Target, peptidase M4 from Actinomycetota (possibly a single domain): MQFLDQARQRAKAFSDRLGLRVGEVMQFSRNFYAELQTSDGHGATEVLVNPADGAVQIEYGPAMMWNTVYGMHYGSRSPARISSAQAQGIAQQWLRARGSTLIAGDPESYPGYYTLHTMRDGKISGMLSVNSSTGQVWYHTWHGTYIAMSQR

Starting minibinder, 74 residues: MTKKELVVKAIKLVMEDTPESEEEAKALFREAAGDKVDDMFIINLVKIFKHSVEPIDDPIELNEYADIVVNSMQ

Structure prediction before any mutation:
């Protein structure tokens, strides 16, 4: 699978079964990423599309372990304590502490966490998430190199 | 071994990236989690660390990820 349109079609087939819509779709060297949204346009969850066979699954990491609605709900559900603006600041500090020059982009809110693009020279480089209860940061280490994005 | 020590060892084994080390890692994740999680949870933990672009060599960073995993098993 080499094209964003094909990945979007596979993600749509998956999202239709959940009553969700496909939002942003991104191509990375190791996989495709798709945001899934509620009918009201709120972030619901995140999926990966395998470029080899087009298989769709809930994204590893935050979407599985932190998403309080669509994820693996094995821990205590805690109230959100971190605002969107605070999450962006936490992400930016986390990047600086690692010696990174990446910039934390605008957060997208999901049940229990935020996901942000990381930016280099105004262009998407990767992604990371911030837990809305704890402020823990989870950099998405499974994508590889950013290639392209399809707008909604 | 504590739950965290089991998880740290399991993450390191996943990153060795052999069939034998992966099976040992699954067993350690299961020991840490007991019956509080299903097999799919364990499979996904392996996928998370197996697909890392960079190995997690920093002990501080490794402990941070281990804390996230342990907290998710509760």
């Amino acid at each position: 699978m080499q094209f964003l349109d094909q990945a979007r079609q596979r993600a749509k087939a998956f999202s239709d079964r959940l009553g969700l819509r496909v939002g942003e779709v991104m191509q990375f060297s190791r996989n495709f990423y798709a945001e899934l949204q509620t009918s009201d346009g709120h972030g619901a969850t995140e999926v990966l599309v395998n470029p080899a066979d087009g298989a769709v699954q809930i994204e590893y990491g935050p979407a599985m372990m932190w998403n309080t609605v669509y994820g693996m709900h094995y821990g205590s559900r805690s109230p959100a304590r971190i605002s969107s603006a605070q999450a962006q600041g936490i992400a930016q500090q986390w990047l600086r502490a690692r010696g990174s020059t990446l910039i934390a982009g605008d957060p997208e809110s999901y049940p229990g966490y935020y996901t942000l693009h990381t930016m280099r020279d105004g262009k998407i480089s990767g992604m990371l998430s911030v837990n809305s209860s704890t402020g823990q940061v989870w950099y998405h280490t499974w994508h590889g190199t950013y290639i392209a994005m399809s707008q909604r | 071994m504590t739950k965290k020590e089991l998880v740290v060892k399991a993450i390191k084994l996943v990153m060795e990236d052999t069939p034998e080390s992966e099976e040992e890692a699954k067993a350690l994740f299961r020991e840490a989690a007991g019956d509080k999680v299903d097999d799919m949870f364990i499979i996904n933990l392996v996928k998370i660390f197996k697909h890392s672009v960079e190995p997690i060599d920093d002990p501080i960073e490794l402990n941070e990820y281990a804390d996230i995993v342990v907290n998710s098993m509760q």

The site was rich in methionines and aromatics, including target Y60, M64, M65, W66, M72 and W138, with polar R30 and T141 alongside. The binder met it mainly through helices 3 and 4. All structures and binding outcomes here were computed, and none was measured. Changes always refer to the binder, and each design was built on the best so far, the incumbent.

## Design 1: M40E+N44F

In helix 3, M40 had grazed target M72, and N44 had rested on target M64. Put simply, the pair was predicted to make the binder stick less tightly. No reliable pose emerged, so contacts could not explain the loss.

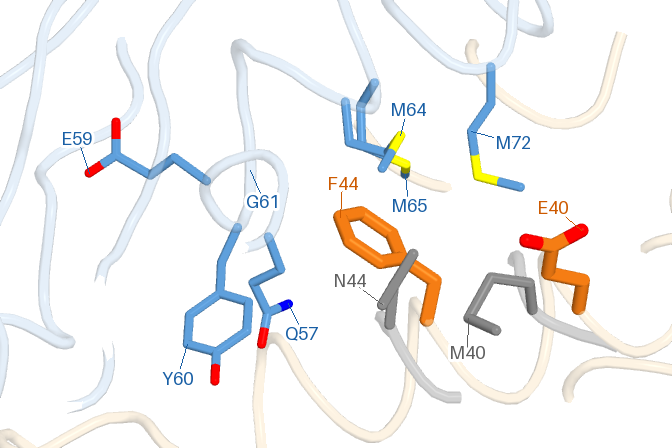
M40E+N44F near target Y60, M64 and M72, with old side chains gray, new ones orange and target residues blue. The close-ups each come from a single predicted structure, whose polar contacts are dashed; the discussion ignores those that don't recur across predictions.

## Design 2: N44F+E61Q

N44 had touched target M64, while E61 in helix 4 had no lasting partner. These changes left predicted affinity about the same, and the incumbent stayed. F44 reached target M64 and M72, and Q61 made no stable contact. Since phenylalanine seemed tolerated, M40E became the likelier cause of the previous loss.

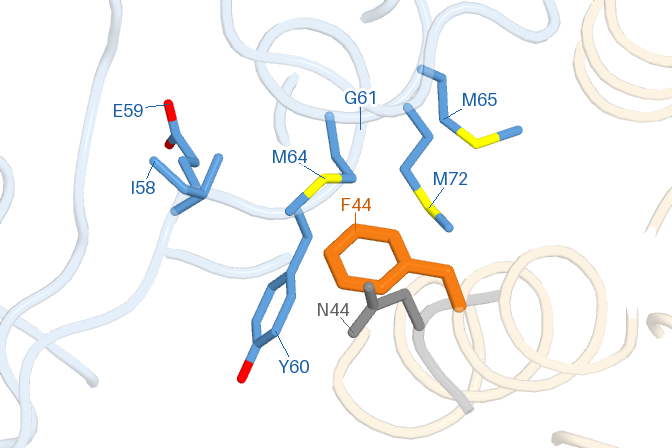
N44F beside target M64, M65 and M72.

## Design 3: K36T+I68Y

Loop residue K36 had made no stable contact, while I68 in helix 4 had lain against target W66 and W138. The variant's affinity was estimated to be lower than the incumbent's. Its placement was uncertain, so crowding of the tryptophans by tyrosine remained a guess.

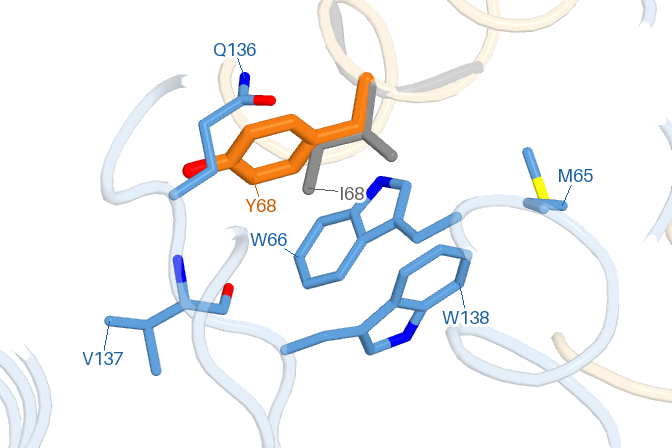
I68Y, overlaid on the earlier pose, near target W66 and W138.

## Design 4: N44Q+I48M

In helix 3, N44 had touched target M64, and I48 had sat against target Y60, G61, M65 and W138. With both changes, affinity was expected to rise greatly, and this became the incumbent.

Q44 spanned target M64 and M72, while M48 lay among target Y60, W138 and W142. Binder M40 settled onto target M72 and binder S72 hydrogen-bonded to target W66, though binder Y65 lost its packing against target W138. Longer, flexible side chains plausibly fitted this surface better, but neither change was tested alone.

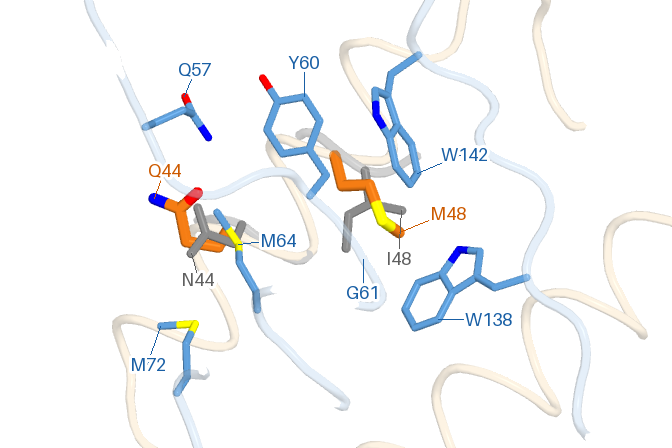
N44Q+I48M among target Y60, M64, M72, W138 and W142.

## Design 5: L45K+K47A

In helix 3, L45 had touched target M65, and K47 had hydrogen-bonded to target Q57 while leaning on Y60. Swapping in the pair left a much weaker predicted binder, with no dependable pose. Placing a charge beside methionine and removing K47's contacts could each have contributed.

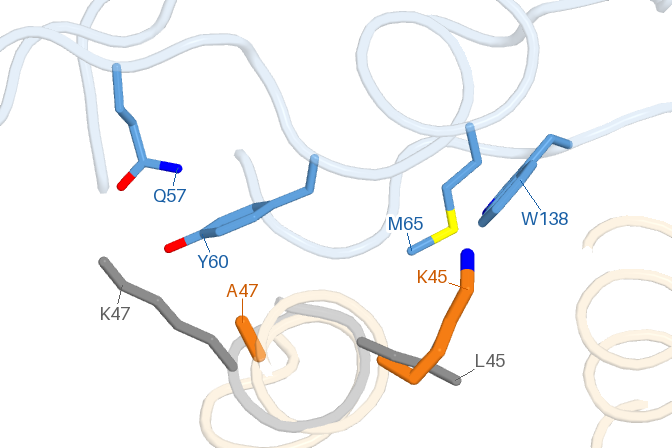
L45K+K47A, overlaid on the earlier pose, near target Q57, Y60 and M65.

## Design 6: K47R+S52N

K47 had engaged target Q57 and Y60, and S52, further along helix 3, had hydrogen-bonded to target T141. In short, the modelled binder held far less tightly. R47 kept target Y60 but lost the Q57 bond, N52 still bonded to target T141, and binder V53 left target R30. These polar positions may have been sensitive to side-chain size.

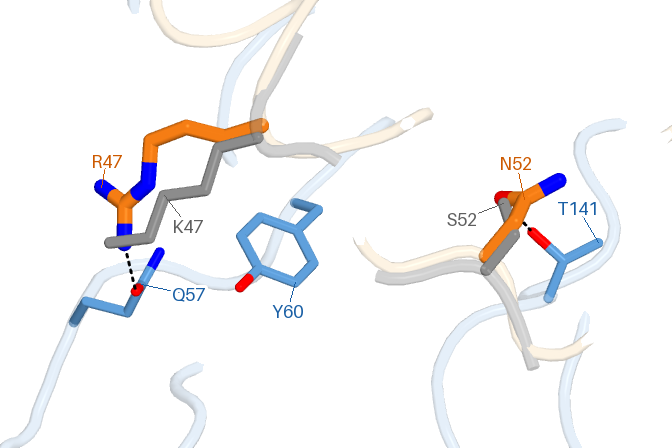
K47R+S52N with target Q57, Y60 and T141.

## Design 7: Q44A+Y65F

Q44 had covered target M64 and M72, and Y65 in helix 4 had hydrogen-bonded to the backbone of target Y139. The changes sharply decreased predicted affinity. No pose could be trusted, but alanine's short reach and the missing tyrosine hydroxyl were both plausible causes.

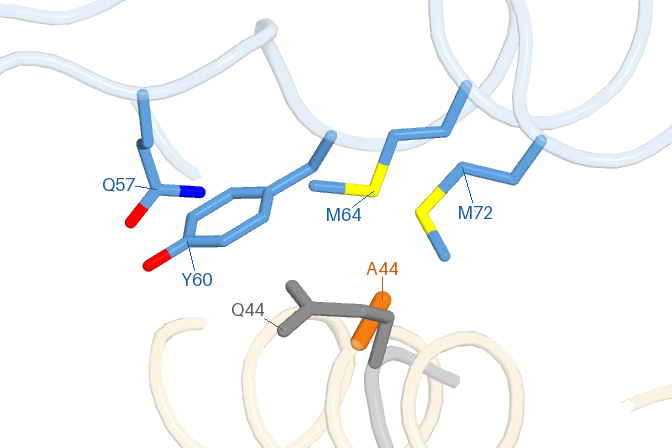
Q44A near target Q57, Y60, M64 and M72.

## Design 8: Y65Q+I68M

In helix 4, Y65 had bonded to the target Y139 backbone, and I68 had rested on target Q136 and W138. Affinity was estimated to be far below the incumbent's.

Q65 only brushed target W138, Y139 and T141. M68 added target W66 and binder H51 gained a hydrogen bond to target Y60, but binder S72 lost its bond to target W66. Losing the tyrosine may have outweighed the gains.

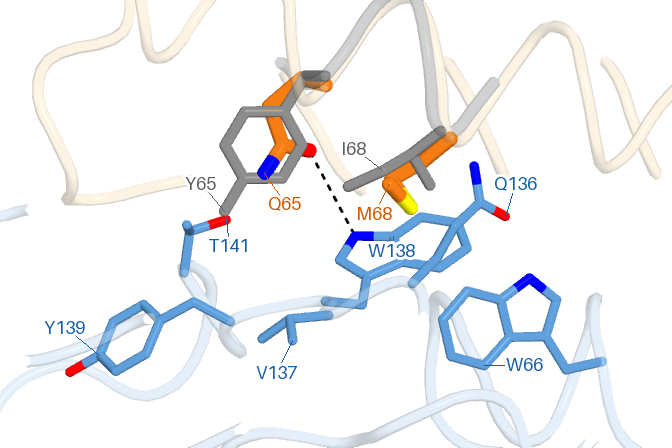
Y65Q+I68M beside target W66, Q136, W138 and Y139.

## Design 9: H51Y+P55F

In helix 3, H51 had touched target Y60, and P55 had lacked a regular partner. With this pair, affinity was expected to increase, and the design became the incumbent.

Y51 contacted target Y60 and W142, and F55 covered target T141. Binder F41 added target M64, while binder Q44 added target Y60 and a hydrogen bond to the target I58 backbone. Binder L45, K47 and V53 lost their respective contacts with target M65, Q57 and R30. The larger rings probably extended the packed surface, though their separate shares were unknown.

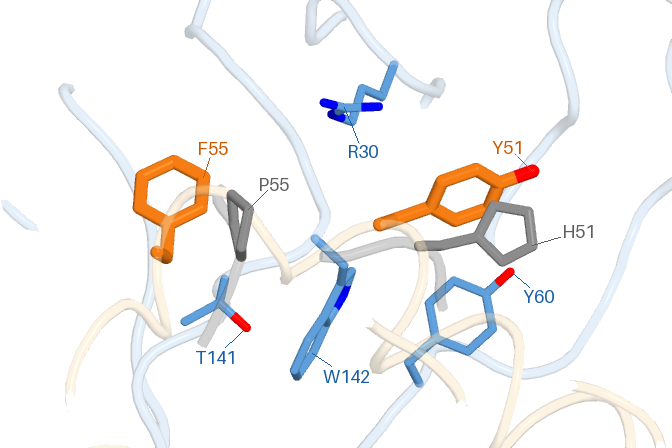
H51Y+P55F with target R30, Y60, T141 and W142.

## Design 10: K47E+N71D

K47 had leaned on target Y60, and N71 in helix 4 had skimmed target Q136. Introducing both acids gave a much weaker binder in the model.

E47 hydrogen-bonded to target Y60, and D71 to target Q136. Binder I68 traded target Q136 for W66, binder V69 met target M65, and binder S72 lost its bond to target W66. The new bonds perhaps failed to repay the cost of drawing carboxylates out of water.

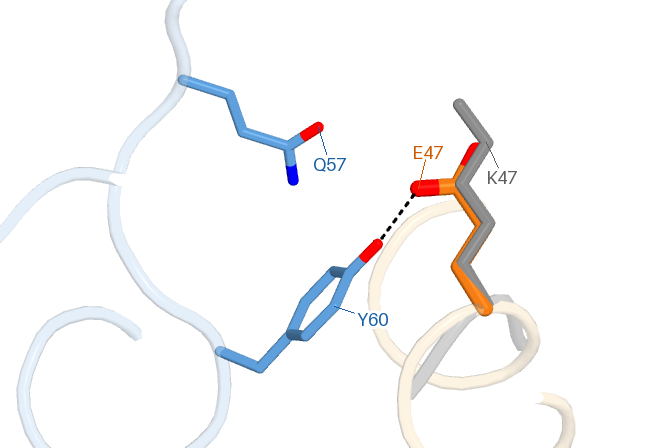
K47E beside target Q57 and Y60.

## Design 11: M40E+S52Q

M40 had lain against target M72, and S52 had both touched and hydrogen-bonded to target T141. Simply put, the pair was predicted to loosen binding greatly.

Both new residues kept those contacts, and binder Y65 bonded to the target Y139 backbone. However, binder Q44 lost target I58 and Y60, and binder E54 lost a salt bridge to target R30. The longer glutamine may have nudged helix 3 out of place.

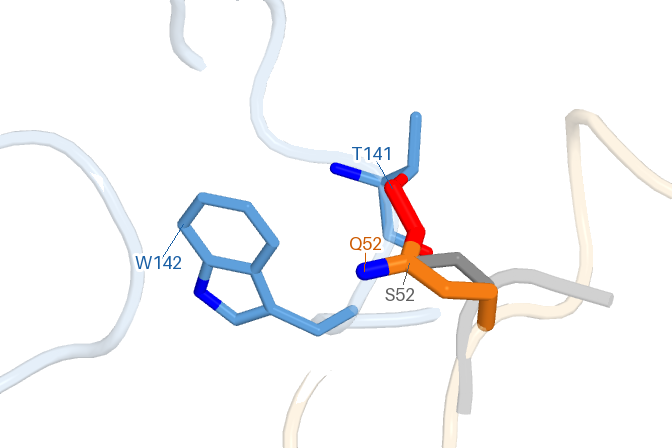
S52Q near target T141 and W142.

## Design 12: M40E+M73F

M40 had contacted target M72, and M73 in helix 4 had grazed target M65 and H73. These changes decreased computed affinity. E40 still met target M72 and F73 pressed against target M65, but binder Q44 lost its bond to the target I58 backbone. Every design carrying M40E had ranked lower, suggesting, without isolating the effect, that a charge suited this methionine patch poorly.

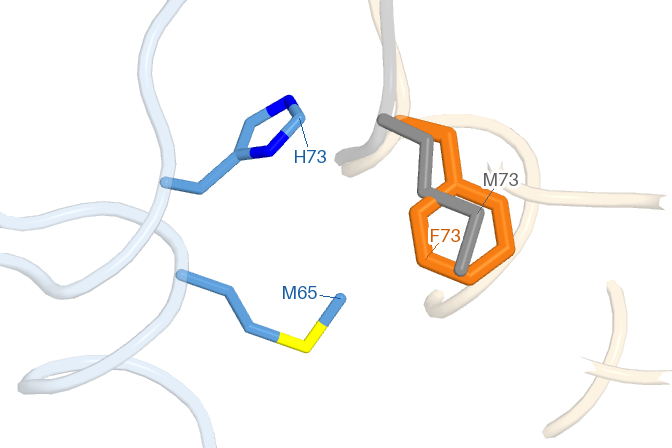
M73F beside target M65 and H73.

## Design 13: I43E+M73F

I43 in helix 3 had no persistent target contact, and M73 had only skimmed target M65 and H73. The variant's estimated affinity was lower than the incumbent's. E43 found no partner, and F73 again met target M65. The contacts did not explain the decline.

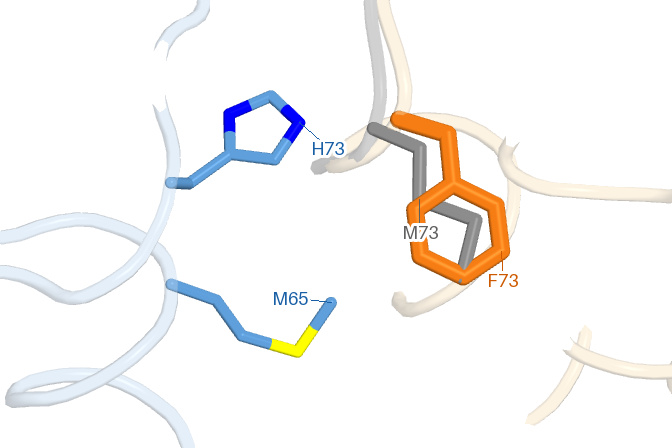
M73F with target M65 and H73.

## Design 14: K36L+F41M

K36 in the loop had lacked a stable partner, whereas F41 in helix 3 had touched target M64, M65, M72 and H73. With these changes, affinity was expected to fall.

M41 retained only target M72, which L36 brushed. Binder Q44 lost target I58 and M72, although binder L45 and F55 picked up target M65 and G144, respectively. A broad ring apparently filled this patch better than a slender chain.

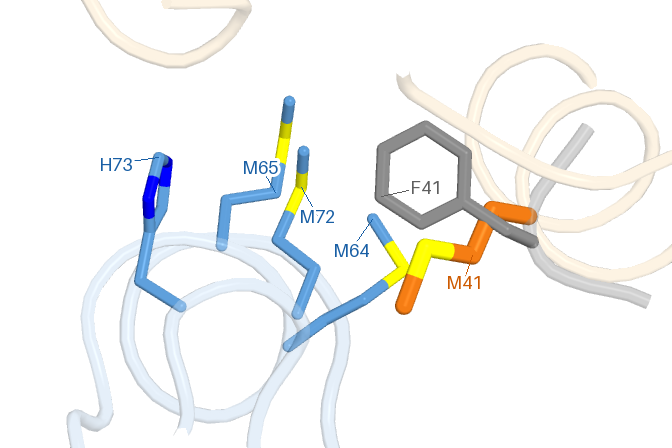
F41M among target M64, M65, M72 and H73.

## Design 15: E64D+I68R

In helix 4, E64 had formed a salt bridge with target R98, and I68 had rested on target Q136 and W138. Swapping in the pair left a weaker predicted binder.

D64 lost the bridge, probably because aspartate was too short. R68 kept target W138 and bonded to the V137 backbone, and the binder K36 backbone bonded to target H73. Meanwhile, binder Q44 lost its bond to target Q57, and binder S52 and Y65 lost their packing against target T141.

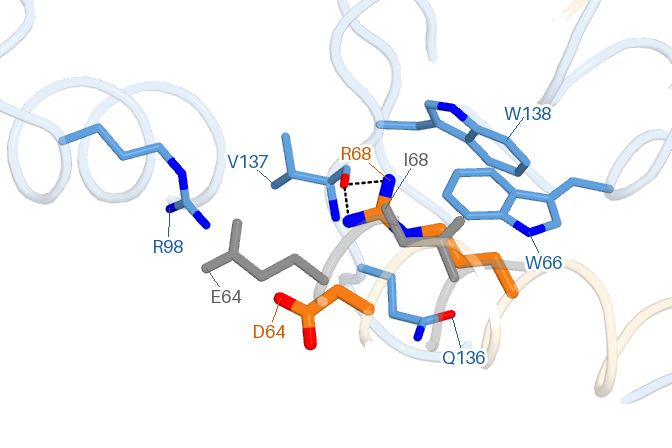
E64D+I68R near target R98, Q136, V137 and W138.

## Design 16: Q44K+F55P

Q44 had hydrogen-bonded to target Q57 and the I58 backbone while touching Y60, M64 and M72, and F55 had covered target T141. In brief, the binder was predicted to stick far less tightly. No convincing pose formed. Lysine probably could not replace an amide that both donates and accepts hydrogen bonds, and restoring proline also removed an aromatic contact.

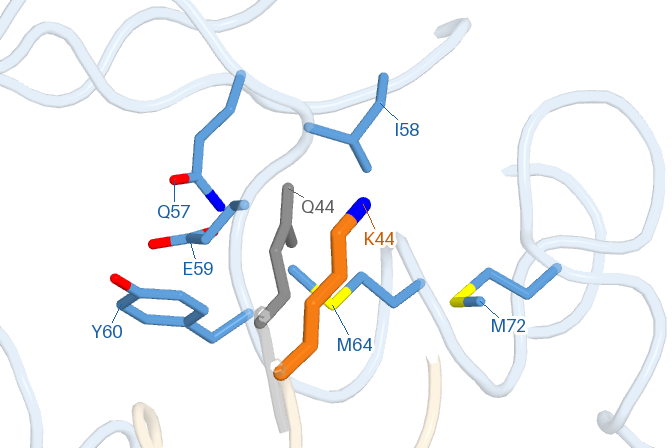
Q44K near target Q57, I58, Y60, M64 and M72.

## The resulting binder

Design 9 was the overall best, carrying N44Q+I48M+H51Y+P55F. It was predicted to bind far better than the start, with a confidently modelled interface.

Final sequence: MTKKELVVKAIKLVMEDTPESEEEAKALFREAAGDKVDDMFIIQLVKMFKYSVEFIDDPIELNEYADIVVNSMQ

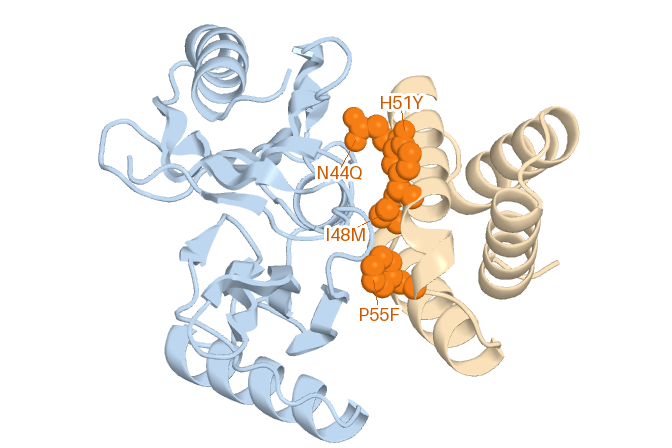
The final complex, with the target pale blue, the binder pale orange and side chains that differ from the start as orange spheres.

Because changes came in pairs, preferences at single positions remained inferences. The predictions favored a helix 3 that covered the target's methionines with M40 and aromatic F41, and met target Y60 and W142 with flexible M48 and aromatic Y51. They also favored glutamine at 44 for both packing and hydrogen bonding, lysine at 47 against target Y60, and small, polar S52 together with F55 at target T141.

On helix 4, the favored design kept aromatic Y65 and branched I68 against target W138, with S72 bonded to target W66. Binder glutamates E54 and E64 paired with target R30 and R98. The predictions argued against new charges at 40, 44, 45 or 68, an acid at 47, larger residues at 52, a shorter acid at 64, and loss of the ring at 41 or 65. Added hydrogen bonds alone were no sign of stronger predicted binding.